An asparagine in one of the target's loops sat where the helix and sheet of our binder met, touched by side chains from both and hydrogen-bonded to the binder's backbone. The target was a peptidyl-prolyl cis-trans isomerase from Chloroflexota, possibly a single domain of it, and we began with a 69-residue minibinder.

Target: MHACLSQLKTTPTPTAGSANPPALTGTPVNLSGGLQYYDVRVGCGPAAQSGSNVSLEYTSWLKRRGKKFDSSYDRQGQPLTFQLGQGKVIPGFDQGLDGMKQGGERIIIIPPALGYGAQANGPIPANSVLIFDVVMGSIS

Starting design: MTATVDRTGTLAEIAAEAIRLVRERDPDLEIVFAFAMFDSDDEATADARVRTADGERYVELVRFRRVDQ

Backbone model:
């Protein structure tokens, strides 16, 4: 069985970059600080860990009313690349990606304390809960 | 565009400053969102997503040098 190879050949889901957040079904994994995630698809191959260089696609929404505010798919499809676990991105994103495997898709629910906190971000209100849908590409 | 930010500034504060700078430079741009990240101990980047008068969306890049006060 070549499950890992078939996942590497899988294109992003049709909802990539979608205006509407994915339906949240099942029981989330609960992490520290109220952070939660749902694995839509578990990848294979190496897992991301602190120090890994990751390349990924994402879409993000406010949990309140489901308003989309960002997506790498809308940035000419340019993947986001950074070193994980080093504080390069907001804490909920950094912590929520730990353990993801290549080709996986994860929905991360980020409470304000692990996101933008009390600071508004353009039209994003202070104290917003964020939803990220992440498709993991390469891990090195 | 380049600017400076206190080394202790959070990503939320950096994103807010990027929005302020983009609005100051280009008041016709509608700011949709700014995504900030640290590139190193000394640098950060914010990608401000903007809409122009003709309705197109672009990314405005702001590079910050992180400095001690």
């Amino acid at each position: 069985m070549h499950a890992c190879l078939s996942q590497l050949k899988t294109t992003p889901t049709p909802t990539a970059g979608s205006a509407n957040p994915p339906a949240l079904t099942g029981t989330p994994v609960n992490l520290s600080g109220g952070l939660q995630y749902y694995d839509v698809r578990v990848g294979c191959g190496p897992a991301a860990q602190s120090g890994s260089n990751v390349s990924l696609e994402y879409t993000s929404w406010l949990k309140r009313r489901g308003k989309k505010f960002d997506s790498s798919y809308d940035r000419q499809g340019q993947p986001l690349t950074f070193q994980l676990g080093q504080g390069k991105v907001i804490p909920g994103f950094d912590q929520g990606l730990d353990g993801m495997k290549q080709g996986g898709e994860r929905i991360i629910i980020i409470p304000p304390a692990l996101g933008y906190g009390a600071q508004a971000n353009g039209p994003i209100p202070a104290n917003s809960v964020l939803i990220f849908d992440v498709v993991m590409g390469s891990i090195s | 565009m380049t600017a400076t930010v206190d080394r202790t500034g959070t990503l939320a504060e950096i994103a807010a400053e990027a929005i302020r700078l983009v609005r100051e430079r280009d008041p016709d741009l509608e700011i949709v969102f700014a995504f900030a990240m640290f590139d190193s101990d000394d640098e950060a980047t914010a990608d401000a997503r903007v809409r122009t008068a003709d309705g197109e969306r672009y990314v405005e890049l702001v590079r910050f040098r992180r400095v001690d006060q």

That asparagine was N121. Nearby, the binder's helix lay against target V89, I90, Y116 and Q119, while its second strand ran past F69, L80, F82 and K88. Every structure and binding effect you will meet here was computed, not measured, and may be mistaken.

## Round 1: position 33

F33I gave a far poorer predicted binder. The phenylalanine, on the second strand, had nestled among target F69, D70, Y116, N121 and I124, and with isoleucine no reliable pose emerged. A shorter, branched side chain probably could not fill that partly aromatic pocket.

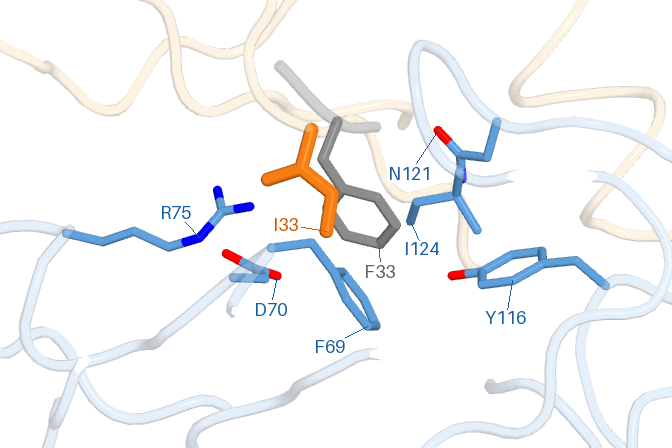
F33I overlaid on the earlier pose near target F69, Y116 and N121, with the old side chain gray, the new one orange and target residues blue. Each close-up shows one of several predicted models, with close polar atoms joined by dashes; only those that persist from model to model count as bonds in the text.

## Round 2: positions 13 and 47

With E13L and D47Y together, the design ranked far lower. Binder E13 had grazed target Q119, and D47, on the third strand, had formed a salt bridge with target R75. Tyrosine could not replace that charge, but either mutation might have made the docking uncertain.

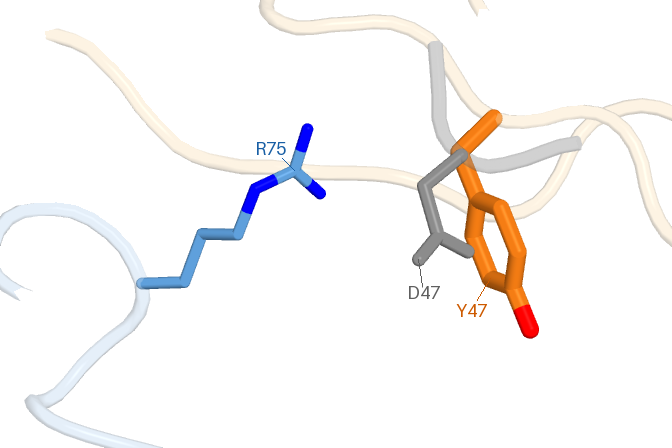
D47Y overlaid on the earlier pose beside target R75.

## Round 3: positions 32 and 36

Pairing V32I with A36K was expected to hurt badly. Both positions had only brushed the target, V32 at F69 and P123, and A36 at K88. The variant had no dependable pose. Lysine beside target K88 might have been repelled, though the pair left blame unassigned.

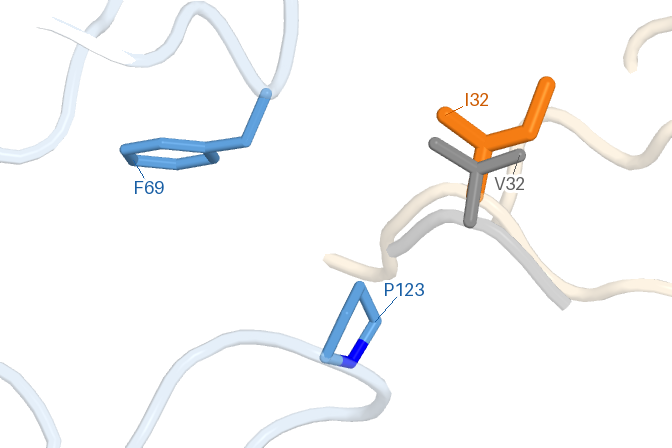
V32I overlaid on the earlier pose near target F69 and P123.

## Round 4: position 32

V32L made a better predicted binder and became the current lead. Valine had grazed target F69 and P123, whereas leucine grazed only P123, so the contacts did not explain the gain.

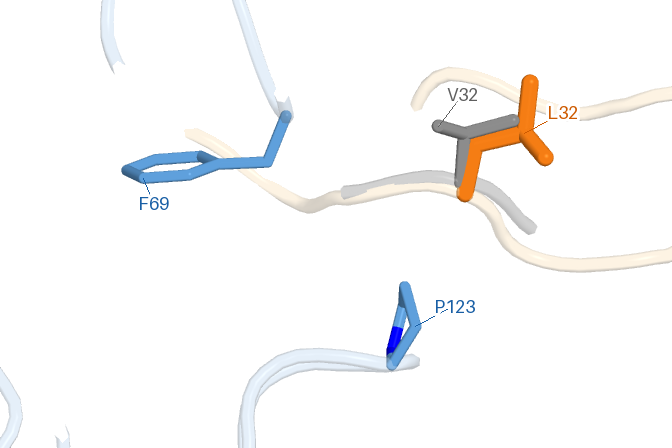
V32L with target F69 and P123.

## Round 5: position 15

The modelled interface deteriorated sharply with A15K. This helix alanine had just reached target N121, and with lysine the binder could not be placed reliably. Perhaps a long side chain had no room against that loop.

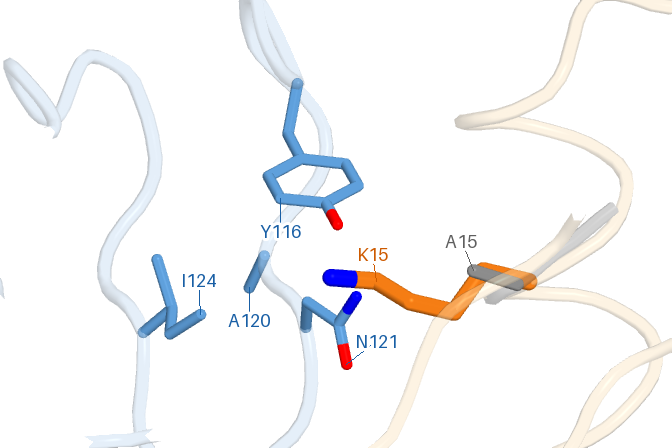
A15K overlaid on the earlier pose near target Y116, A120, N121 and I124.

## Round 6: positions 12 and 37

A12T with M37Y was expected to be a much weaker binder. Binder A12 had rested against target Y116 and Q119, and flexible M37 against F82, K88 and V89. No trustworthy pose remained, and either larger replacement could have crowded its patch.

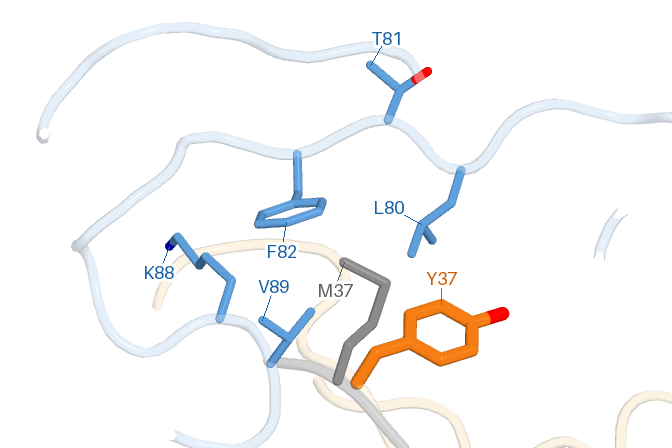
M37Y overlaid on the earlier pose near target L80, F82, K88 and V89.

## Round 7: position 15

A15E ranked far below the current lead. The light touch on target N121 again gave way to uncertain docking. Since both charges had fared badly, the likelier problem was bulk, or burying a charge of either sign.

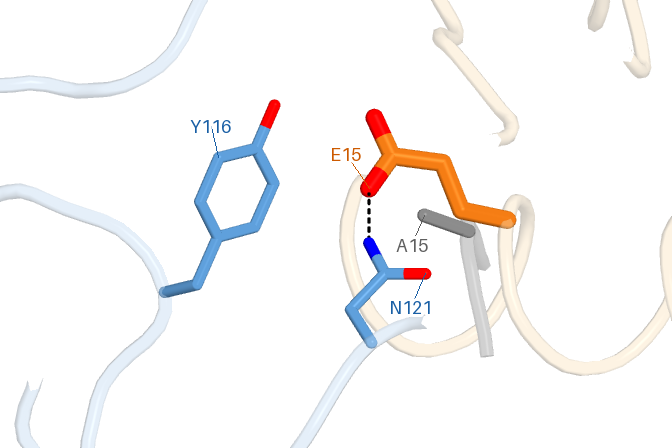
A15E with target Y116 and N121.

## Round 8: position 32

L32R produced a much poorer predicted binder. Leucine had skimmed target P123, while arginine left the complex without a settled arrangement. This position seemed to prefer a nonpolar side chain, possibly for the binder's own packing.

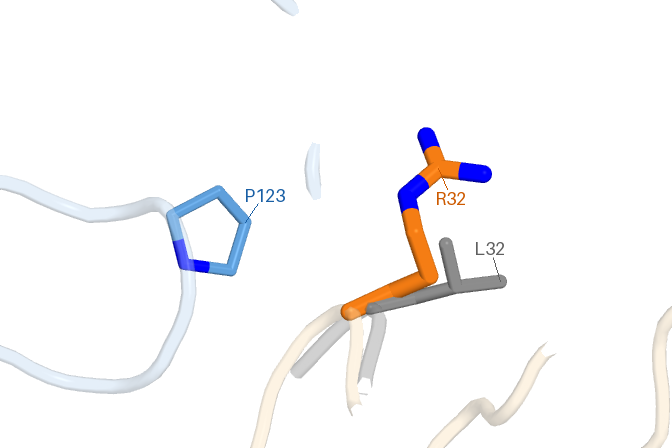
L32R beside target P123.

## Round 9: position 46

A46V was expected to help, and we carried it forward alongside L32. Neither residue at this third-strand position made lasting contact with the target, but binder A16 now settled against target Q119. Valine suits strands, so it may have steadied the fold.

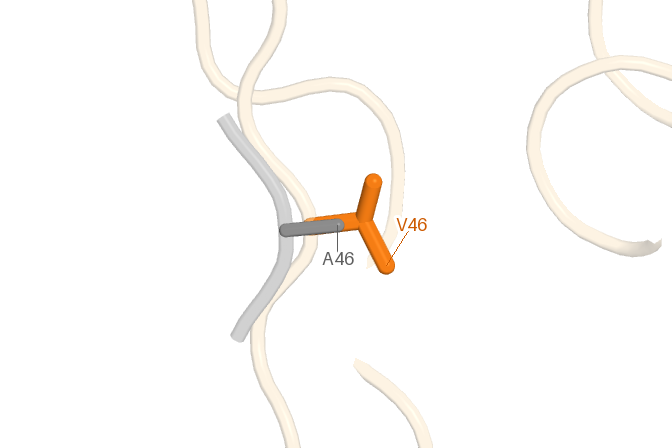
A46V, with no target residue close enough to draw.

## Round 10: positions 12 and 35

Combining A12R and F35Y sent the design far down the ranking. Binder A12 had lain against target Y116 and Q119, and F35 against L80. The variant found no convincing pose. Arginine added bulk and tyrosine added a hydroxyl near a nonpolar contact, and we could not separate their effects.

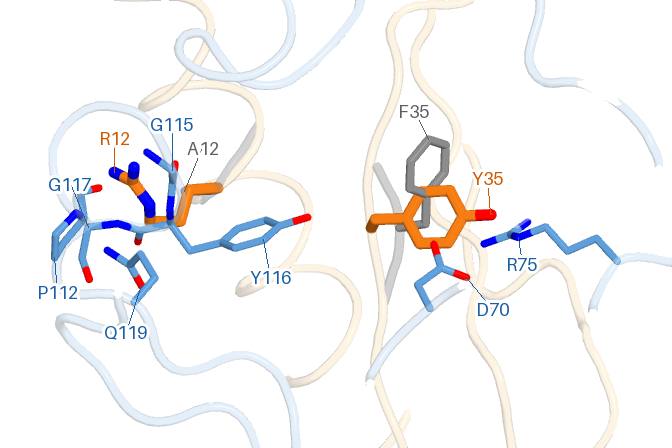
F35Y and A12R overlaid on the earlier pose near target D70, R75, Y116 and Q119.

## Round 11: position 34

A34L was expected to weaken binding greatly. The backbone of A34 had hydrogen-bonded to target N121, and with leucine the docking became unreliable. Leucine has the same backbone, so its side chain presumably obstructed the close approach that bond needed.

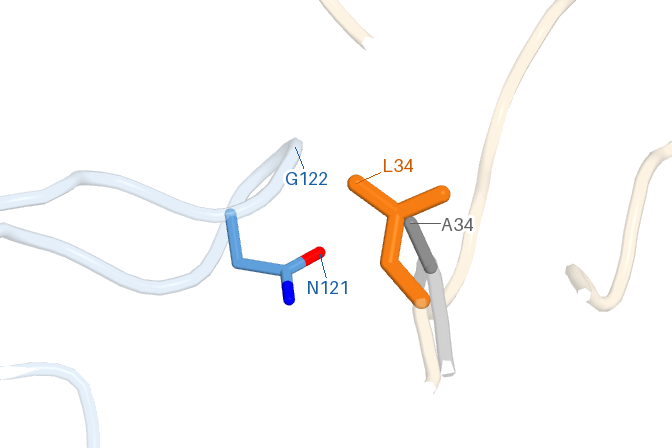
A34L overlaid on the earlier pose near target N121 and G122.

## Round 12: position 56

With E56R the modelled interface improved, and the mutation joined the current lead. This fourth-strand position had no persistent target contact before or after. Elsewhere, binder I31 met target G122, and binder R49 traded a hydrogen bond to the F69 backbone for a salt bridge with D70, close to the like-charged R75. The binder's Y58 left target D74 and R75. The charge reversal apparently acted indirectly.

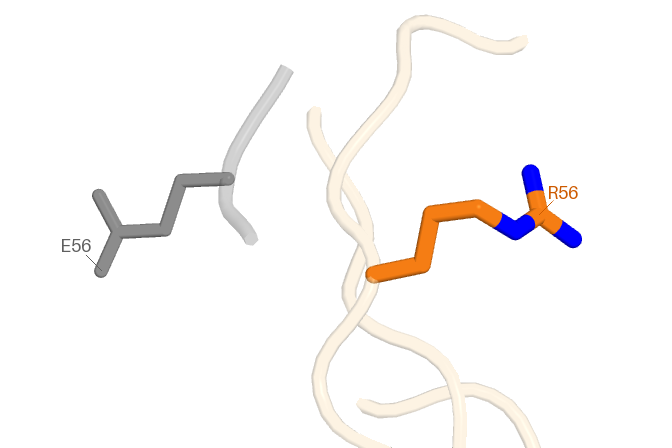
E56R with the old binder overlaid on the new pose and no target residue close enough to draw.

## Round 13: position 36

A36Y was a far poorer predicted binder. Alanine had only grazed target K88, yet tyrosine left no credible pose. A large ring probably did not fit where the strand approached that loop.

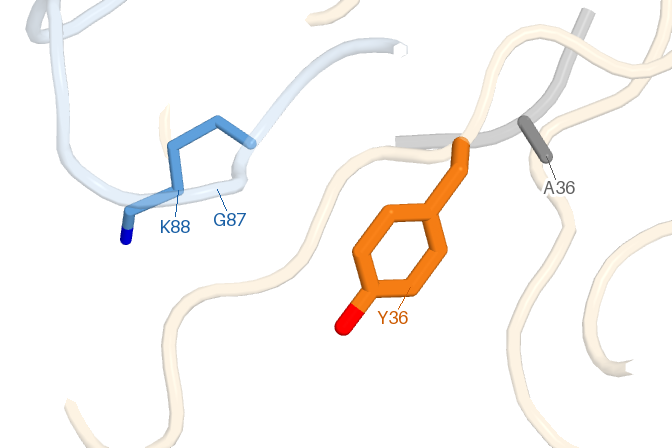
A36Y with target G87 and K88.

## Round 14: positions 12 and 32

Together, A12Y and L32F were expected to hurt severely. In the current lead, A12 sat against target Y116 and Q119, and L32 lightly touched F69 and P123. Either new ring could have caused crowding and the uncertain docking that followed.

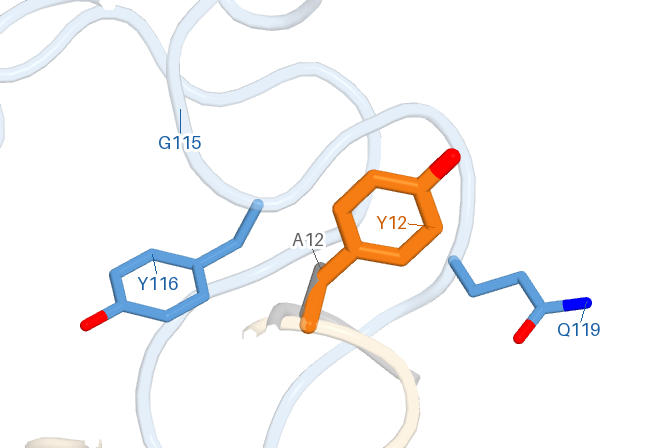
A12Y with target G115, Y116 and Q119.

## Round 15: positions 36 and 49

Under A36F and R49L, the modelled interface deteriorated drastically, leaving no clear pose. Binder A36 had brushed target K88, while R49 had paired with D70 and leaned on R75. Leucine could not keep the salt bridge, but round 13 suggested that a ring at 36 might have been damaging enough.

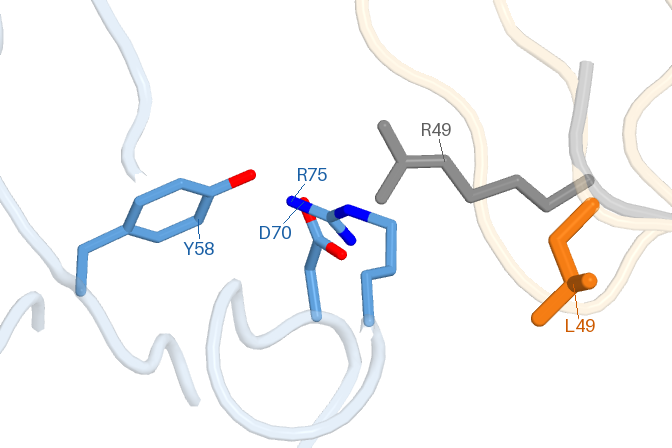
R49L overlaid on the earlier pose near target Y58, D70 and R75.

## Round 16: position 13

E13T ranked about level with the current lead and was not kept. Glutamate and threonine both lay against target Q119 from the helix, suggesting that this contact needed no negative charge.

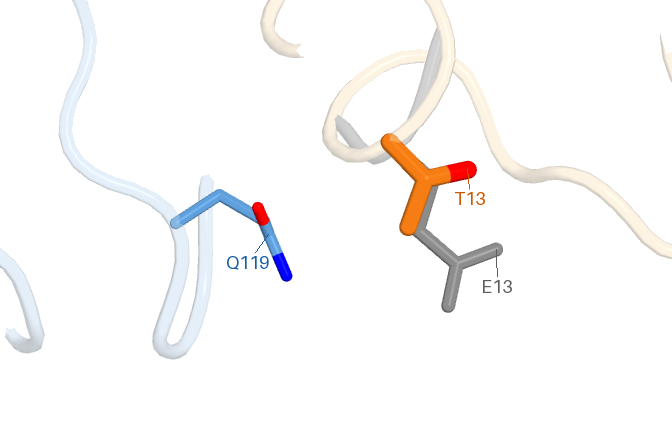
E13T beside target Q119.

## Round 17: positions 38 and 58

F38N with Y58E was expected to be a stronger binder, and both were kept. Asparagine gave up phenylalanine's packing on target K88, preserved the backbone-to-backbone hydrogen bond with it, and added a hydrogen bond to the G87 backbone. Binder position 58 had no steady target contact as either residue. A polar amide plausibly suited the loop's exposed backbone, though neither mutation was tested alone.

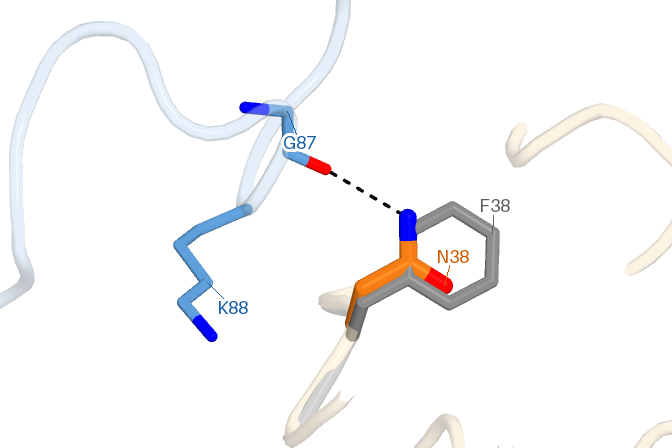
F38N with target G87 and K88.

## The design and its target

That was our best design overall, carrying V32L, F38N, A46V, E56R and Y58E. It ranked far higher than the start, with a confidently predicted interface.

Final design: MTATVDRTGTLAEIAAEAIRLVRERDPDLEILFAFAMNDSDDEATVDARVRTADGRREVELVRFRRVDQ

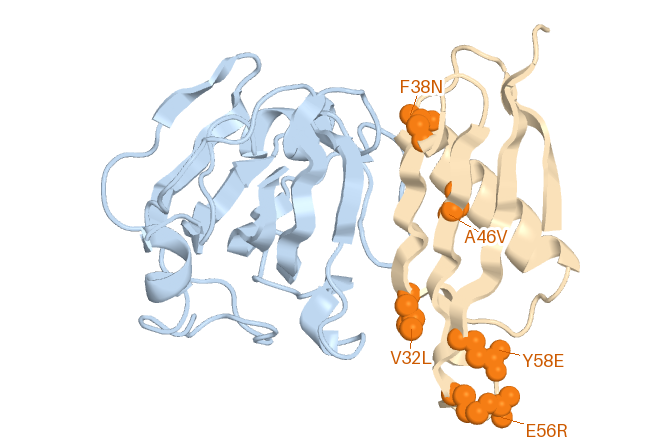
The final complex, with the target pale blue, the binder pale orange and side chains that differ from the start as orange spheres.

So what did this target want? The predictions favored an aromatic ring at binder position 33, in the pocket of target F69, Y116 and I124. Nonpolar L11, F35 and M37 covered target L80, F82, V89 and I90, though none was varied alone. Binder A34 hydrogen-bonded to target N121, N38 to G87 and K88, and the D39 backbone to K88, while R49 supplied a positive partner for D70.

They also favored leucine at 32, valine at 46, arginine at 56, and N38 together with E58, so positions with little or no target contact deserved attention. Position 13 accepted glutamate or threonine. The things to avoid were isoleucine at 33, arginine at 32, and large side chains in place of the alanines at 15, 34 and 36. Alanine also looked safest at 12, although it was only ever changed in pairs.